Target, the Tetracyclin repressor SlmA-like C-terminal domain-containing protein from Pseudomonadota (possibly one domain of a longer chain): MLLEETRLPERLHQVLLGAEREAIEAMAGRLRLFPEVRRAALDCAAYFVIHTVEGLTHRFAAHPADQMVDRNDFVAELVTMLEAYLTRAEETKEPVP

Starting binder, a nanobody of 120 residues: QVQLQESGGGSVQAGGSLRLSCVASGSILLIFVMDWYRQAPGKQRELVAGIRFLGKTNYGDFVKGRFTISRDNAKNTVYLQMDSLKPEDTAVYYCAALVLTESGRFLSYWGHGTQVTVSS

In silico complex, binder last:
Amino acid sequence: MLLEETRLPERLHQVLLGAEREAIEAMAGRLRLFPEVRRAALDCAAYFVIHTVEGLTHRFAAHPADQMVDRNDFVAELVTMLEAYLTRAEETKEPVP
Amino acid sequence: QVQLQESGGGSVQAGGSLRLSCVASGSILLIFVMDWYRQAPGKQRELVAGIRFLGKTNYGDFVKGRFTISRDNAKNTVYLQMDSLKPEDTAVYYCAALVLTESGRFLSYWGHGTQVTVSS
Repeated sequence: MLLEETRLPERLHQVLLGAEREAIEAMAGRLRLFPEVRRAALDCAAYFVIHTVEGLTHRFAAHPADQMVDRNDFVAELVTMLEAYLTRAEETKEPVP
Repeated sequence: QVQLQESGGGSVQAGGSLRLSCVASGSILLIFVMDWYRQAPGKQRELVAGIRFLGKTNYGDFVKGRFTISRDNAKNTVYLQMDSLKPEDTAVYYCAALVLTESGRFLSYWGHGTQVTVSS
């Protein structure tokens, strides 16, 4: 197993500090409440959700001249992507019935 | 259900200051982004400032250090401190948010807007 190339949870742990780590863990705890969420590694899923939203909303806000859609349409597309990611069954292991 | 309520708008003379507030209420698990937008008559709506869940901020180019966004997480409130106001800042200011609700939905909300008028 290669830390930098093959294990996202270990890289995630090494880059998360303080308040960010607490926020990611809180989000993971919230995701566990919804049976529609099909991700097994909820810490990793929470990391991806939070940083995807932050990264894409930052880029959207920073480049108004390049926008193809308004904010409402941008958010609708982002939400569609997040919900598909969270609710799709994983390929690697049979879900526990 | 989630609601955004703006306050703090009003009239001031050029060079003056105002502080806008936006309170998010309702069945919220997490607020990802809170933004301030503005729209003047005959113009497109434009970003003024935003603050994201982990605290990173962004500002429209026209702000040029005159405005500061901040938040109070305990109150689900975001503030816009507006200093050195110019007549060009006259607009309706809207709060907007992207949230995760208690029902597990990712939803966007807009406030009703608050008028800011800056006279010369």

Both chains are numbered sequentially as shown, so the nanobody positions do not follow an antibody numbering scheme. Every structure and every binding outcome below was computed; none was measured in a laboratory.

The site on the target was built almost entirely from helices, with F34 in a loop beside them. It combined a greasy surface (target A23, M27, V49, I50, V53, V79, L82 and L86) with polar and charged residues (target R30, E54, H58, R71, N72 and E83).

In the starting model, the binder's F106, in CDR3, packed against target V49, V79, L82 and L86. F32, in CDR1, sat on M27, V49 and V53, while F53 and L54, in CDR2, covered I50. Around these, binder D35 formed a salt bridge with target R71, binder R105 formed one with target E83, and binder R52 packed on target E54 and H58. Framework residues Y37 and W110 also leaned on R71. This design was the first baseline, and each candidate was compared with the best design found before it.

## Candidate 1: L30P

The L30P variant, altered in CDR1, was assessed first, and its predicted binding was weaker than the baseline's. Leucine 30 had packed on target M27, and proline kept that contact. The recorded loss was next door, where binder L29 no longer packed on target F34. Proline restricts the backbone, so the mutation may have disturbed the loop more than the contact at position 30 itself. The baseline stayed as it was.

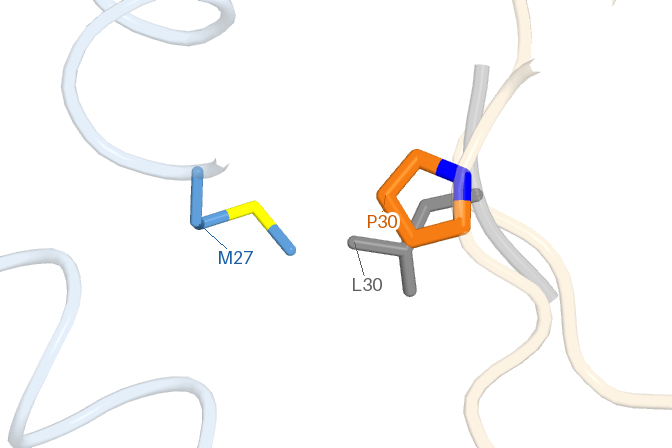
L30P in close-up, with the old side chain in gray, the new one in orange and target residue M27 in blue. Throughout, dashed lines are the polar contacts of just the one model drawn; the text counts only contacts that most of the models share.

## Candidate 2: F106Y

According to the structural model, F106Y, in CDR3, decreased binding to the target. Phenylalanine 106 had packed on target V49, V79, L82 and L86. Tyrosine still met V79, L82 and L86 and added E83, but it lost V49. Binder L29 also stopped packing on target R30. Tyrosine is phenylalanine with a hydroxyl group, and that extra polar group was probably a poor match for a mostly greasy surface. The baseline did not change.

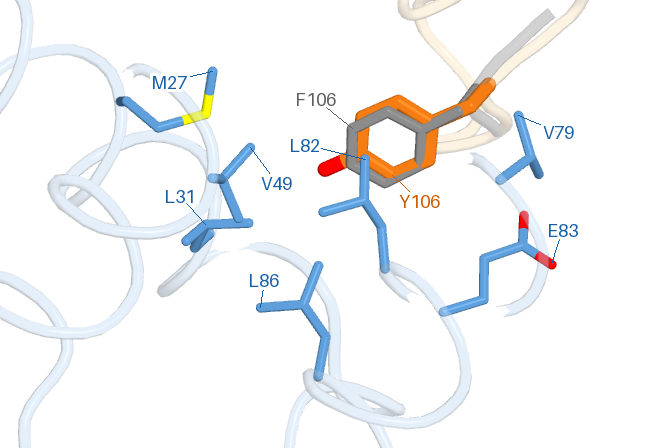
F106Y, drawn with target residues M27, L31, V49, V79, L82, E83 and L86.

## Candidate 3: L100F

There was reason to expect that L100F, also in CDR3, made binding to the target stronger. Leucine 100 had packed on target M27; in the new model, phenylalanine packed on target F34 instead. The change came with a loss, since the backbone of binder F53 no longer hydrogen-bonded to target E54. An aromatic ring facing another aromatic ring is a favorable pairing, which may account for the predicted gain. L100F was carried forward and became part of the baseline.

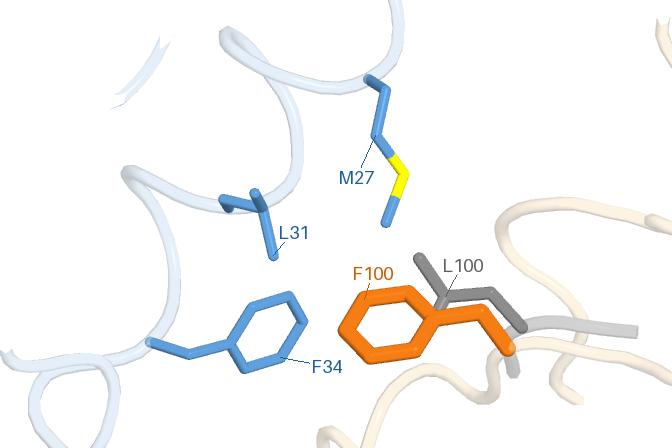
L100F, drawn with target residues M27, L31 and F34.

## Candidate 4: D35P

The D35P variant, changed in CDR1, came next, and its binding was predicted to be far weaker than the baseline's. Aspartate 35 had formed a salt bridge with target R71, and proline was left with only marginal contact there. Some contacts appeared elsewhere: binder F32 reached I50, R52 hydrogen-bonded to H58, and F100 packed on R30. Others vanished, namely L29 on F34, L30 on M27 and V33 on T57. Proline has no charge to offer an arginine, so the lost salt bridge is the likeliest reason. The baseline was kept.

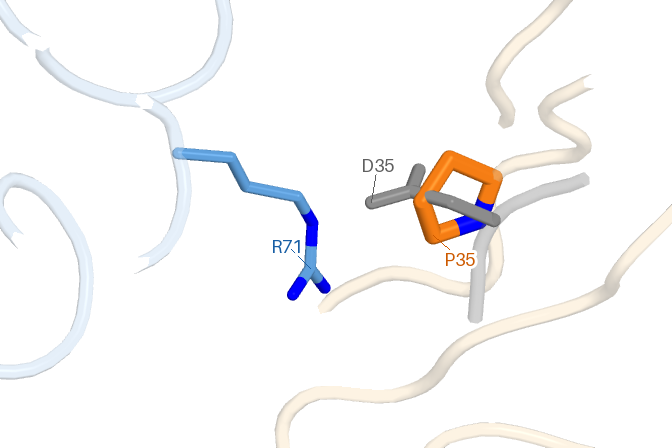
D35P, drawn with target residue R71.

## Candidate 5: F106W

According to the structural model, F106W decreased binding. In the current baseline, phenylalanine 106 packed on target M27, V49, V79, L82, E83 and L86. Tryptophan kept only V79, L82 and E83. Binder R52 gained packing on T57, and the backbone hydrogen bond from F53 to E54 returned, but L29 lost F34 and F32 lost V49. Tryptophan is greasy but considerably larger than phenylalanine, so it may not have fitted the space that the smaller ring filled. The mutation was not carried forward.

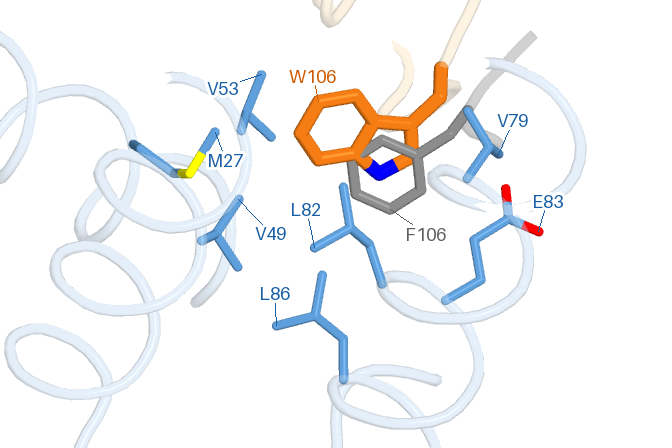
F106W, drawn with target residues M27, V49, V53, V79, L82, E83 and L86.

## Candidate 6: L54V + F106Y

There was reason to expect that L54V + F106Y, pairing a CDR2 change with a CDR3 change, made binding much weaker. In the baseline, leucine 54 packed on target I50 and E54 and hydrogen-bonded to E54 through its backbone, while F106 covered its greasy patch. For the double variant, the model gave no dependable placement of the binder, so its contacts cannot be read. F106Y alone had already been predicted to weaken an earlier baseline. The shorter valine may have added to the harm, but L54V was never tried by itself. The baseline stood.

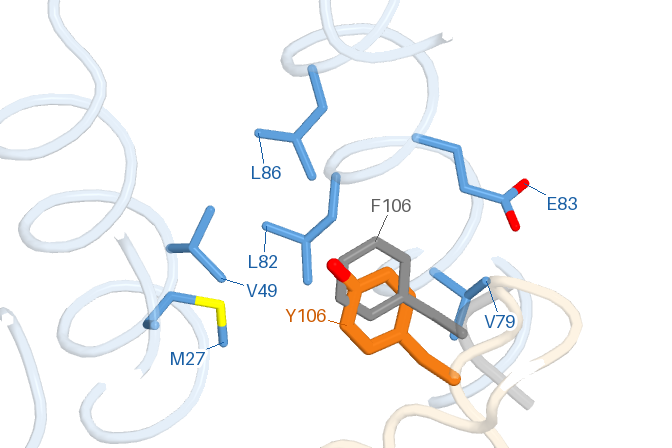
F106Y from the L54V + F106Y candidate, drawn with target residues M27, V49, V79, L82, E83 and L86.

## Candidate 7: D35Q + S103R

The variant assessed here was D35Q + S103R, with one change in CDR1 and one in CDR3, and its predicted binding was far weaker than the baseline's. Glutamine 35 replaced the salt bridge to target R71 with a hydrogen bond. Position 103 had only grazed target F34 and E36 as serine, and as arginine it only grazed F34. Binder R52 gained a hydrogen bond to H58, but L29 and F100 both lost F34, and N58 lost H58. Glutamine is polar but neutral, so the missing negative charge opposite R71 is a plausible cause, although the added arginine could have contributed. Neither mutation was kept.

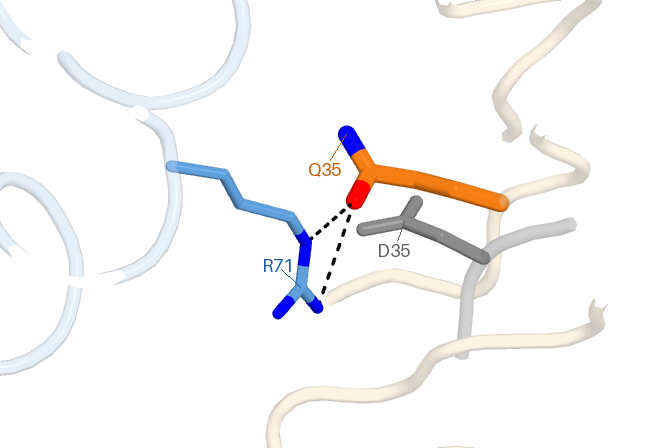
D35Q from the D35Q + S103R candidate, drawn with target residue R71.

## Candidate 8: K56R

According to the structural model, K56R, in CDR2, increased binding to the target. Lysine 56 had packed on target H58, and arginine did the same. Elsewhere, binder F100 gained packing on target R30, while L29 lost F34 and V33 lost T57. The positive charge was preserved, and arginine's flat, broad end group may have suited the histidine ring better than lysine's amine. The listed contacts alone do not settle the matter. K56R joined L100F in the baseline.

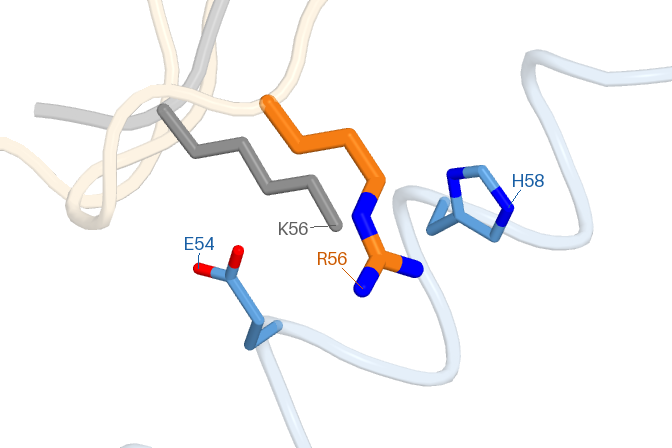
K56R, drawn with target residues E54 and H58.

## Candidate 9: L30F + S108G

There was reason to expect that L30F + S108G, in CDR1 and CDR3, made binding neither stronger nor weaker. Leucine 30 had only grazed target A23, M27 and I50, whereas phenylalanine packed on M27 and I50. Serine 108 had hydrogen-bonded to R71 and packed on V75, and glycine, with no side chain, kept only a slight touch on V75. Binder V33 also regained T57, and R105 regained its salt bridge with E83. The greasy gain may have offset the polar loss, but the two mutations were not separated. The baseline remained in place.

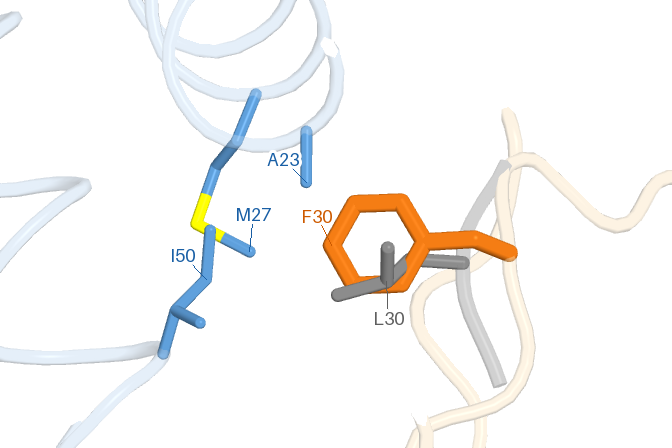
L30F from the L30F + S108G candidate, drawn with target residues A23, M27 and I50.

## Candidate 10: R56Y + G104M

The R56Y + G104M variant, altered in CDR2 and CDR3, was assessed next, and its binding was predicted to be far weaker than the baseline's. Arginine 56 had packed on target H58; tyrosine only brushed E54. Methionine 104 did much more than the glycine before it, packing on target L31, F34 and V37, yet this did not rescue the candidate. Binder V33 gained T57, and F100 lost R30. Loss of the positive charge beside E54 may have mattered, though the pairing leaves each mutation's share unknown. Neither was carried forward.

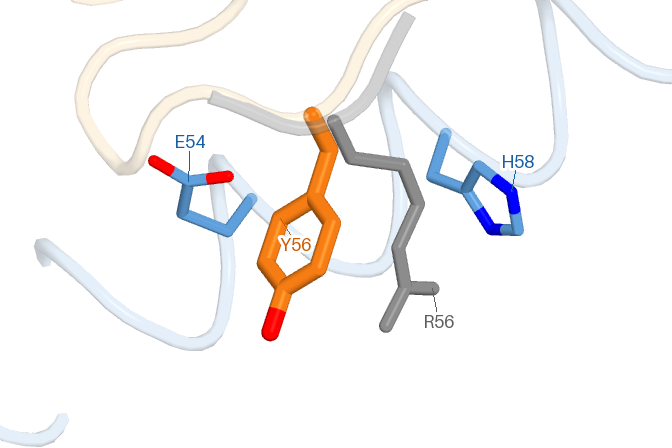
R56Y from the R56Y + G104M candidate, drawn with target residues E54 and H58.

## Candidate 11: V33R

According to the structural model, V33R, in CDR1, greatly decreased binding. Valine 33 had made only light contact with target T57 and R71. With arginine there, the model found no reliable placement, so no new contacts can be described. One possible reason is charge: the mutation put a second positive group near target R71 and close to the binder's own arginines in CDR2. The baseline was unchanged.

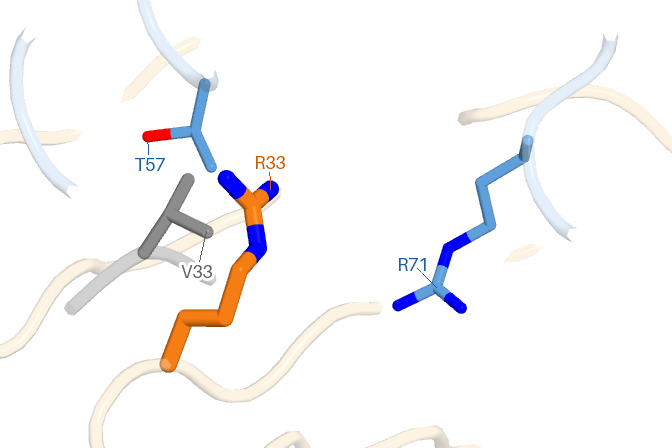
V33R, drawn with target residues T57 and R71.

## Candidate 12: R52G

There was reason to expect that R52G, in CDR2, made binding much weaker. Arginine 52 had packed on target E54, T57 and H58. Glycine has no side chain to replace that packing or to offer a positive charge to E54, which may explain the outcome. The model again gave no trustworthy pose, so any wider rearrangement is unknown. Arginine 52 stayed in the baseline.

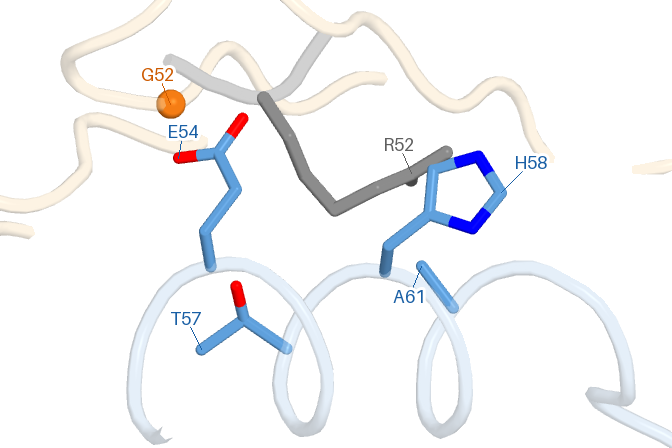
R52G, drawn with target residues E54, T57, H58 and A61.

## Candidate 13: L30Y + R52F

The variant assessed here was L30Y + R52F, spanning CDR1 and CDR2, and its predicted binding was far weaker than the baseline's. Leucine 30 had been a light contact with A23, M27 and I50, while arginine 52 had packed on E54, T57 and H58. No dependable pose emerged for the pair. Phenylalanine has bulk but no charge to set against E54, which may have hurt, but the effect of tyrosine 30 cannot be separated from it. Both mutations were dropped.

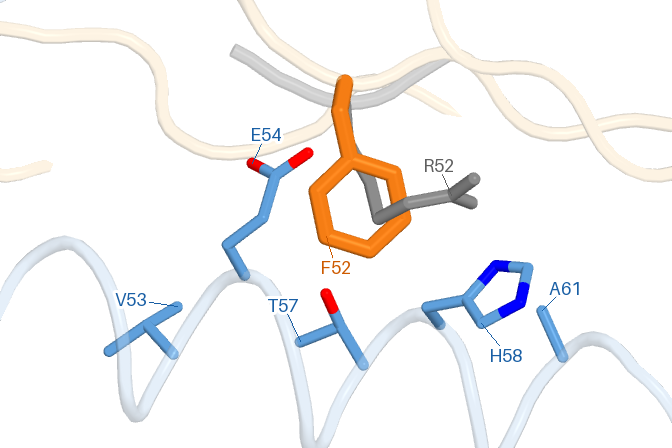
R52F from the L30Y + R52F candidate, laid onto the earlier design's pose and drawn with target residues V53, E54, T57, H58 and A61.

## Candidate 14: A97P

According to the structural model, A97P, at the start of CDR3, left binding to the target essentially unaffected. Alanine 97 had only grazed target R71, and proline did the same. Nearby, the backbone of binder A96 gained a hydrogen bond to R71, and L30 gained packing on I50. These additions brought no clear predicted benefit, and the contacts do not show why. The baseline was retained.

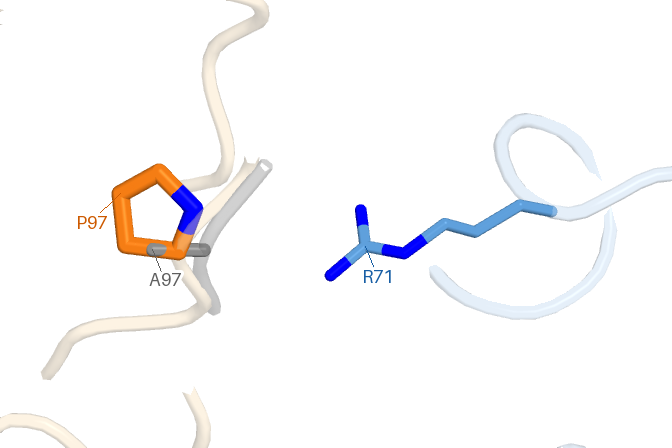
A97P, drawn with target residue R71.

## Candidate 15: R56Q + F100K

There was reason to expect that R56Q + F100K, in CDR2 and CDR3, made binding much weaker. Arginine 56 had packed on target H58, and phenylalanine 100 on target M27, R30 and L31. The model could not place the double variant with confidence. Lysine would bring a positive charge toward R30 in place of a greasy ring, a likely mismatch, while glutamine removed a charge near E54. Their separate contributions remain unknown. Neither mutation was kept.

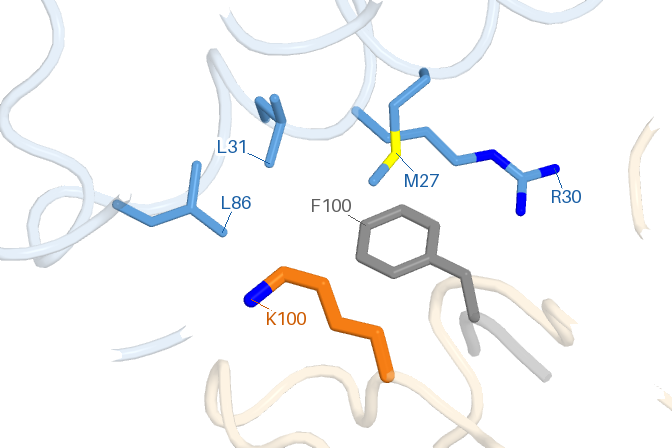
F100K from the R56Q + F100K candidate, drawn with target residues M27, R30, L31 and L86.

## Candidate 16: V33R + R52G

The V33R + R52G variant combined two mutations already tried singly, and its binding was predicted to be stronger than the baseline's. Arginine 33 packed on target T57, where valine had made only light contact. Glycine 52 held no steady contact, so the packing of arginine 52 on E54, T57 and H58 was gone. Binder L30 gained I50, and the side chain of N58 hydrogen-bonded to the backbone of target H58. Each mutation alone had been predicted to be far worse, so the gain belonged to the pair. Removing one arginine may have made room, in space and in charge, for the other. Both mutations entered the baseline.

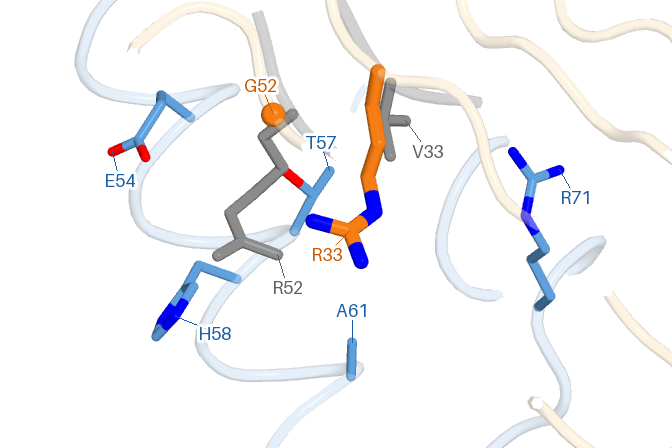
V33R + R52G, drawn with target residues E54, T57, H58, A61 and R71.

## Candidate 17: F32G + A97V

According to the structural model, F32G + A97V, in CDR1 and CDR3, decreased binding. Phenylalanine 32 had packed on target M27, V49, I50 and V53, and glycine merely skimmed V53 and E54. Valine 97 touched R71 as lightly as alanine had. Binder R56 exchanged its salt bridge with E54 for packing there and a hydrogen bond to H58, the backbone of binder T57 hydrogen-bonded to H58, and L30 lost I50. The loss of a large greasy side chain from a greasy surface is the likelier cause, though A97V was not tested apart from it. The baseline stood.

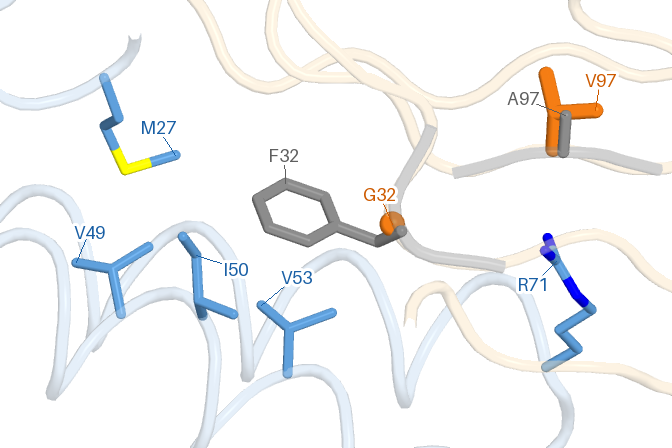
F32G + A97V, drawn with target residues M27, V49, I50, V53 and R71.

## The resulting design

The best design overall was the one reached with V33R + R52G, which also carried L100F and K56R. Its binding was predicted to be far stronger than the starting design's, and its modelled interface was confident.

Final binder: QVQLQESGGGSVQAGGSLRLSCVASGSILLIFRMDWYRQAPGKQRELVAGIGFLGRTNYGDFVKGRFTISRDNAKNTVYLQMDSLKPEDTAVYYCAALVFTESGRFLSYWGHGTQVTVSS

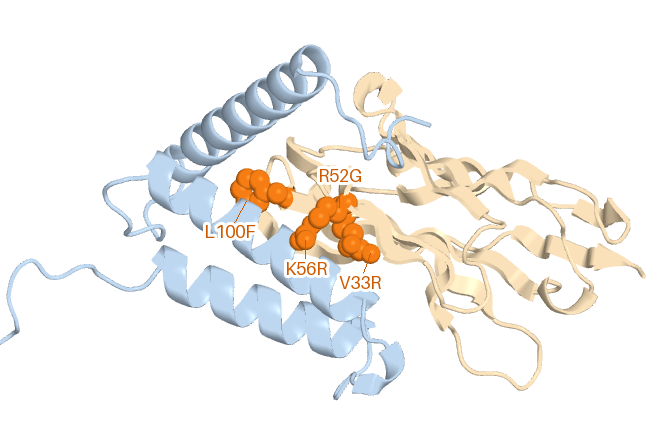
The whole final complex, with the target in pale blue, the binder in pale orange and the side chains that differ from the start as orange spheres.

## What this target wants from a binder

The predictions favored a greasy, aromatic center. Position 106 did best as phenylalanine against target V49, V79, L82 and L86: tyrosine and tryptophan were each predicted to be weaker, so both added polarity and added bulk are risks there. Phenylalanine 32 covered M27, V49, I50 and V53, and losing it probably hurt, although that test included A97V. At position 100, phenylalanine was favored over leucine; lysine appeared only in a failed pair, so the case against it is suggestive.

Around that center, charge needed to match. Position 35 should stay aspartate, facing target R71. Proline was predicted to be far worse, and so was glutamine, though the latter came with S103R. Position 56 favored arginine over lysine, near target E54 and H58; the neutral replacements tyrosine and glutamine fared badly, but always alongside another mutation.

Positions 33 and 52 should be treated as a unit. Valine with arginine worked, and arginine with glycine worked better, but either switch alone was predicted to be very harmful. Position 30 offered less: proline was unfavorable, and phenylalanine paired with S108G brought no net change. Position 97 tolerated proline without gain.

The predictions therefore favor keeping the aromatic core and the D35 partnership with R71, avoiding neutral side chains at 56, and testing neighboring arginines together. New contacts alone were a poor guide, as G104M showed by gaining several in a candidate that was still predicted to be far weaker.